# Nanobody substitutions at the surface of yeast POP8

The nanobody covers a patch of POP8 built from β-strands, neighboring loops and short stretches of helix, where exposed hydrophobic side chains lie among polar and charged ones. POP8 is a protein subunit of yeast ribonucleases P and MRP. All structures and binding effects described here are computed, and none was measured in a laboratory.

Target sequence: MGKKTFREWQYFKLSITSFDQDVDDAHAIDQMTWRQWLNNALKRSYGIFGEGVEYSFLHVDDKLAYIRVNHADKDTFSSSISTYISTDELVGSPLTVSILQESSSLRLLEVTDDDRLWLKKVMEEEEQDCKCI

Starting nanobody: EVQLVESGGGLVQAGGSLRLSCAASGFTGEIVLMTWYRQAPGKEREWVAAINKGGFTAYADSVKGRFTISRDNSKNTVYLQMNSLKPEDTAVYYCNVAEIVNTEYVEHYWGQGTQVTVSS

Numbering runs sequentially along each chain and follows no antibody scheme. Each candidate is made from the parent, the best design so far, and compared with it.

## CDR2 and the base of CDR3

N52T+N96Y is strongly disfavored by the calculation. In the parent, Asn52 of binding loop CDR2 hydrogen-bonds to the target's Tyr84 backbone and Thr96, and rests against Ile85. The binder's Asn96, in CDR3, has no stable contact. The candidate cannot be placed reliably, so lost hydrogen bonds and the bulk of tyrosine are only possible causes.

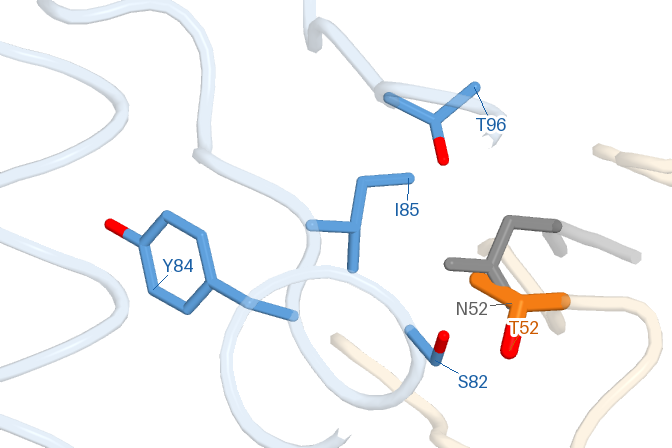
N52T beside target Tyr84, Ile85 and Thr96, with the old side chain gray, the new one orange and target residues blue. Throughout, dashed lines are the polar contacts of just the one model drawn; the text follows the consensus of the predictions, so the two can differ.

A50M+N52Y is far less likely to bind, by the model. The binder's Ala50 only grazes target Ile85, which its Asn52 also touches. Enlarging both CDR2 side chains may crowd this spot, although there is no dependable pose to confirm it.

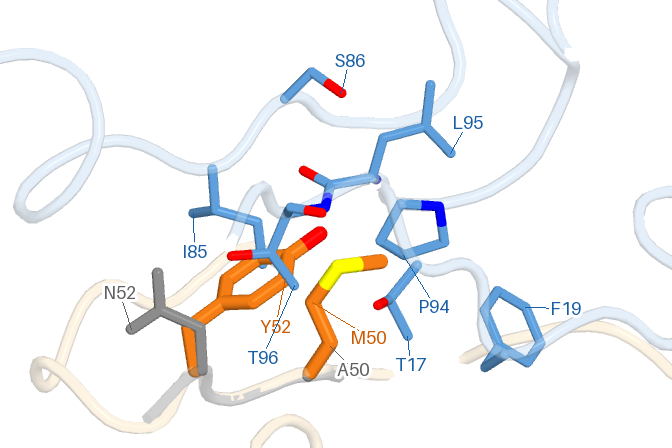
A50M+N52Y laid onto the parent's pose, near target Phe19, Ile85 and Thr96.

## Packing around target Leu100 and Ile85

A98G+I100A is predicted to be harmful. In CDR3, Ala98 brushes target Thr17 and Ile100 lies against target Leu100, and neither smaller replacement holds a contact. The binder gains contacts with target Asp88 and Leu64 but loses hydrogen bonds to Tyr84 and Lys13. Less hydrophobic packing and a looser loop could both contribute.

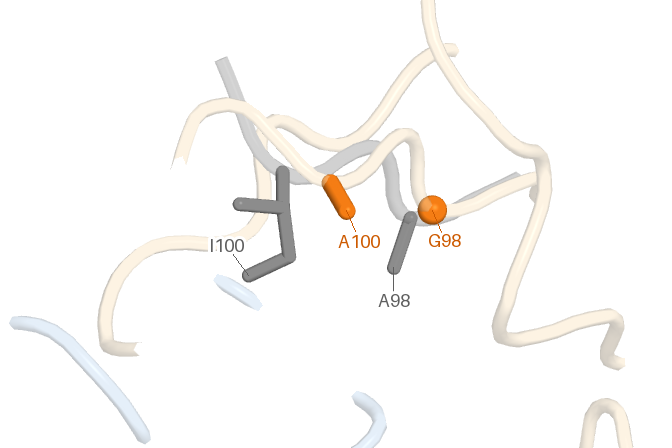
A98G+I100A, with the parent laid onto the new pose and no target residue near enough to draw.

The calculation disfavors F56H+I100L. The parent's Phe56, in CDR2, covers target Thr83 and Ile85. Histidine is more polar, while leucine changes the shape presented to target Leu100. With the pose uncertain, the contacts cannot explain the result.

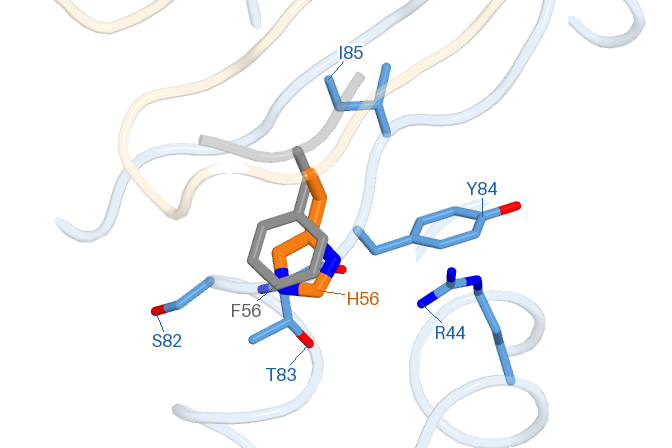
F56H beside target Arg44, Thr83, Tyr84 and Ile85.

With T35R+V106L, the model finds binding much less likely. Thr35 in CDR1 lightly touches target Phe19, as Val106 in CDR3 does target Thr17. A long, charged arginine may fit poorly beside the phenyl ring, but no reliable complex emerges.

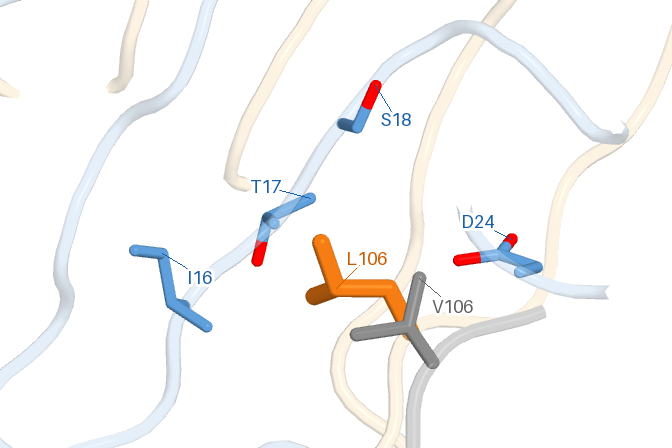
V106L laid onto the parent's pose, near target Thr17, Ser18 and Asp24.

F56E+T103V is predicted to do harm. The parent's Thr103, in CDR3, meets target Leu100 and hydrogen-bonds through its backbone to target Lys13. Valine removes its hydroxyl, and glutamate brings a charge to the position facing hydrophobic target Ile85. Either might be costly, but the new contacts are unresolved.

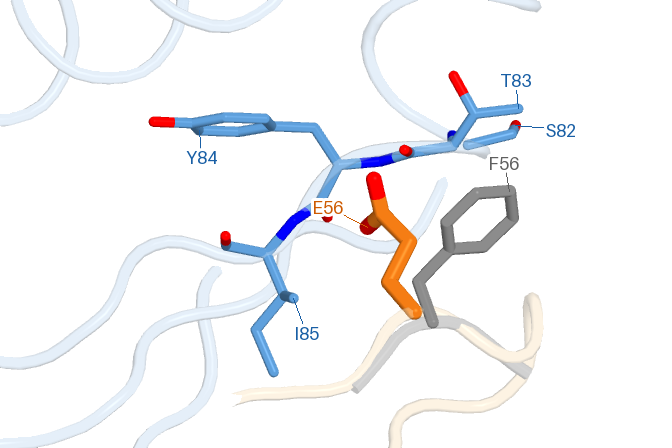
F56E laid onto the parent's pose, near target Thr83 and Ile85.

F56W+T103P is probably disfavored. The binder's Trp56 spreads across target Arg44, Thr83, Tyr84 and Ile85. Its Pro103 still meets target Leu100 but lacks the backbone hydrogen bond to Lys13, a loss that may outweigh the broad aromatic contact.

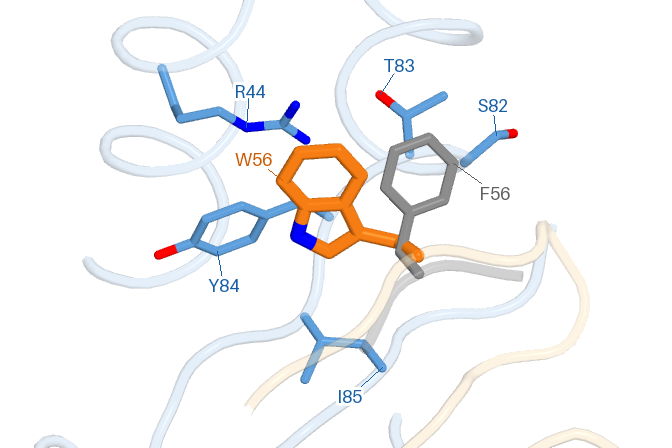
F56W with target Arg44, Thr83, Tyr84 and Ile85.

## Polar sites at target Asp24, Lys13 and Ser82

V106I+H108K is more likely to bind, by the model, and becomes the parent. In CDR3, His108 touches target Gln21 and hydrogen-bonds to Asp24, whereas Lys108 forms a salt bridge with that aspartate. The binder's Ile106, one carbon larger than valine, reaches target Leu100. Charge pairing and added packing plausibly both help.

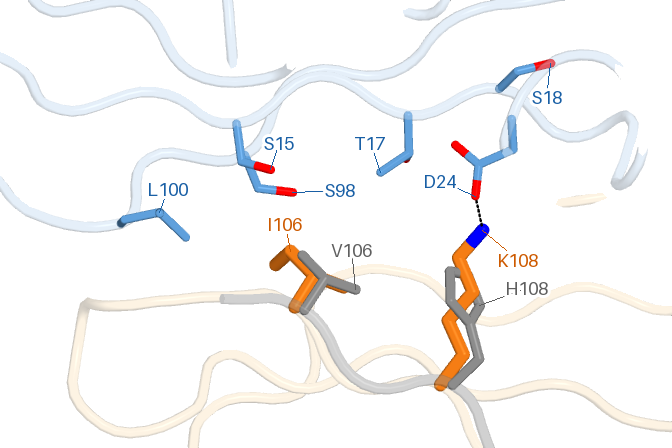
V106I+H108K, with the parent laid onto the new pose, near target Thr17, Asp24 and Leu100.

F56T+E104N is predicted to be helpful, and both substitutions are carried forward. The binder's Thr56 gives up the contacts that this parent's Phe56 makes with target Arg44 and Tyr84, but stays against Thr83 and Ile85 and adds a hydrogen bond to the Thr83 backbone. In CDR3, Asn104 hydrogen-bonds to target Lys13, which Glu104 scarcely reaches despite its opposite charge. Neighboring Thr103 also settles against target Gln101 and Glu110. Well-placed polar groups may matter more here than size or charge.

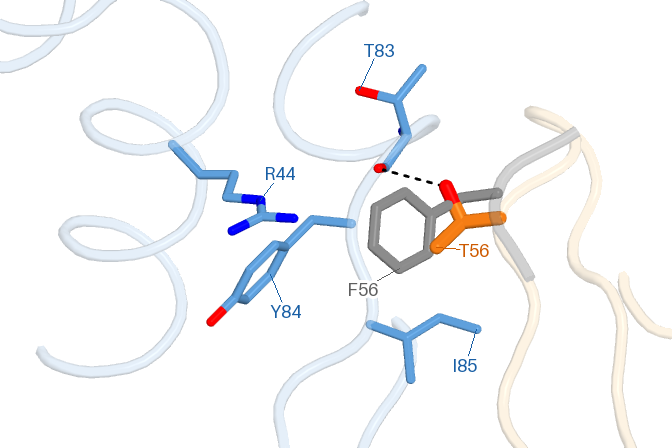
F56T beside target Arg44, Thr83, Tyr84 and Ile85.

By the model, G54H+I100A is less likely to bind. Gly54 in CDR2 shares a backbone-to-backbone hydrogen bond with target Ser82, while histidine merely leans on that serine. The binder's Ala100 hardly reaches target Leu100, and its Thr56 loses the bond to target Thr83. New contacts with target Phe19, Lys13 and Ser15 apparently do not compensate.

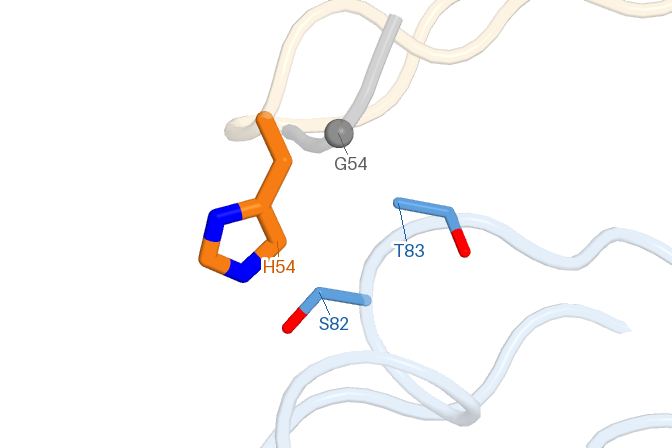
G54H next to target Ser82 and Thr83.

## The CDR2 and CDR3 contact surfaces

N52S+I106S is predicted to be very harmful. The binder's Ser52 still touches target Ile85 but lacks asparagine's hydrogen bonds to the Ser82 and Tyr84 backbones. Its Ser106 leaves target Leu100 and only skims Ser15 and Thr17. Both small side chains seem to give up contacts with little in return.

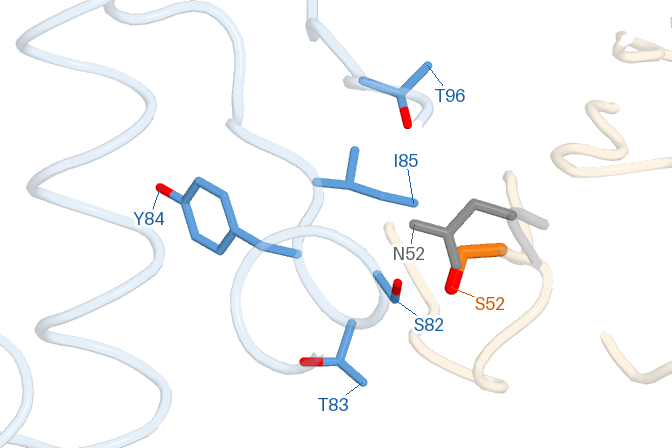
N52S among target Ser82, Tyr84, Ile85 and Thr96.

T103S+I106L appears harmless in the calculation but offers no gain, so the parent stays. The binder's Ser103 retains the backbone bond to target Lys13 and the contact with Gln101, but loses Glu110. Its Leu106 lies across target Ser15, Ser98 and Leu100. The effects may cancel, or both may be small. This tolerance of leucine suggests that arginine was the larger problem in T35R+V106L.

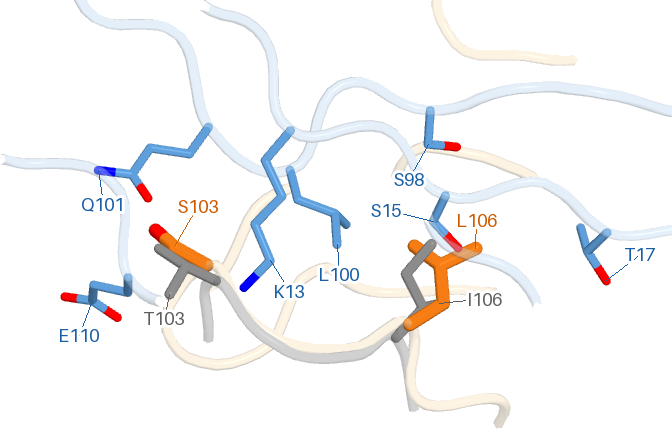
T103S+I106L with target Lys13, Ser15, Ser98, Leu100, Gln101 and Glu110.

L33M+T103Q is disfavored by the calculation. In CDR1, methionine touches target Phe19 and Thr96 just as leucine does. The binder's Gln103 hydrogen-bonds to target Gln101 but loses Lys13 and Glu110, which makes it the likelier cause, although it is not tested alone.

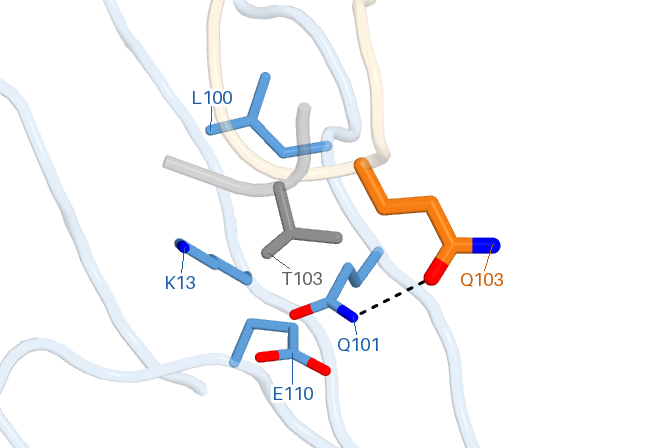
T103Q near target Lys13, Gln101 and Glu110.

The model makes N52K+T103V far less likely to bind. The nanobody adopts a different pose, with its Lys52 contacting target Thr17, Ser18 and Phe19 and pairing with Asp24. Its Val103 leaves target Lys13, Gln101 and Glu110 for glancing contacts with Arg44 and Thr87. The new salt bridge thus comes at the expense of the parent's arrangement.

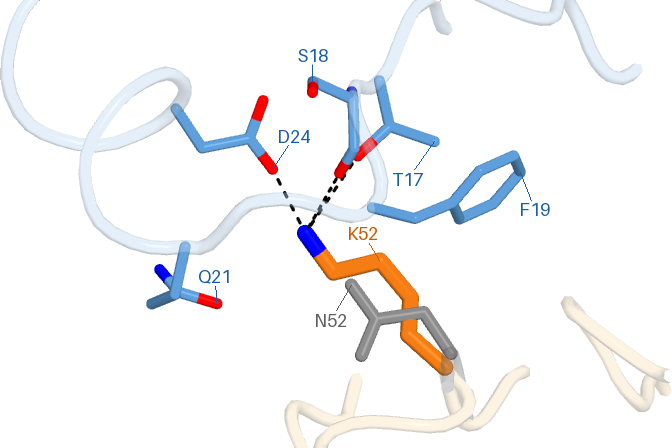
N52K, with the parent laid onto the new pose, near target Thr17, Ser18, Phe19 and Asp24.

N52L+Y105G is favored by the calculation and is kept. The binder's Leu52 trades asparagine's hydrogen bonds for packing against target Thr83, Ile85 and Thr96. Leucine resembles asparagine in length and branching, unlike threonine, tyrosine, serine or lysine, so shape may matter more here than polarity. In CDR3, both Tyr105 and Gly105 make only marginal contact, though glycine may let the loop adjust. Elsewhere the binder's Tyr37, Ile100 and Lys108 gain contacts with target Phe19, Ser98 and Thr17, respectively, while its Gly54 loses the bond to Ser82 and its Ile106 leaves Leu100. Neither substitution can be credited alone.

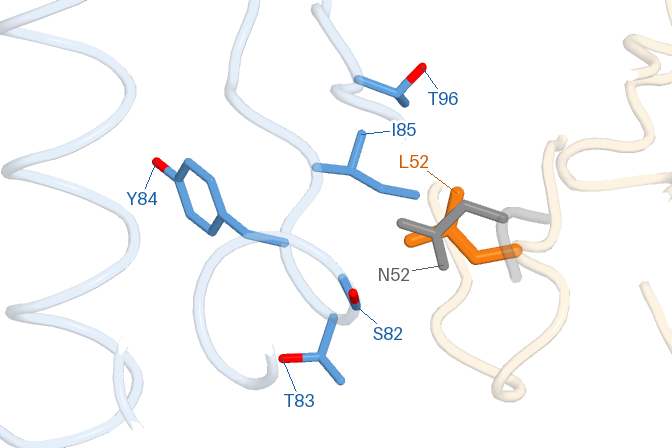
N52L among target Thr83, Tyr84, Ile85 and Thr96.

## The whole interface

The best design carries N52L+F56T+E104N+Y105G+V106I+H108K. By the model, it is far more likely to bind than the starting nanobody, and its interface is predicted with confidence.

Final nanobody: EVQLVESGGGLVQAGGSLRLSCAASGFTGEIVLMTWYRQAPGKEREWVAAILKGGTTAYADSVKGRFTISRDNSKNTVYLQMNSLKPEDTAVYYCNVAEIVNTNGIEKYWGQGTQVTVSS

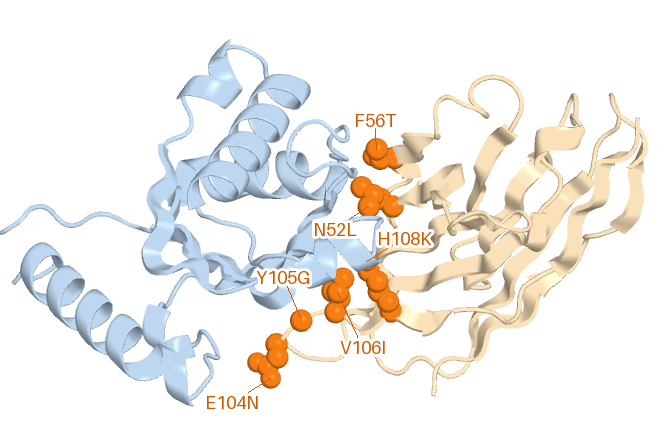
The final complex, with the target pale blue, the binder pale orange and side chains that differ from the start as orange spheres.

The predictions favor a binder that covers the exposed hydrophobic residues of POP8 with nonpolar or aromatic side chains. The binder's Leu33, Ala50 and framework Tyr37 and Trp47 surround target Phe19. Its Leu52, Thr56 and Ala58 cover target Ile85, and its Ile100 lies on target Ser98 and Leu100. Position 52 appears to suit a medium-sized, uncharged side chain, position 56 a compact one that can both pack and hydrogen-bond, and position 106 an aliphatic one such as isoleucine or leucine.

Around this packing, the favored CDR3 supplies polar partners: Thr103 for target Lys13 and Glu110, Asn104 for target Lys13, and positively charged Lys108 for target Asp24.

The predictions disfavor candidates that shrink or reshape the binder's Ile100, put a short, aromatic or charged residue at 52, or place arginine at 35, histidine at 54, or histidine or glutamate at 56. Candidates with valine, glutamine or probably proline at 103 also fare worse. Because every substitution comes paired with another, these preferences for single positions remain inferences.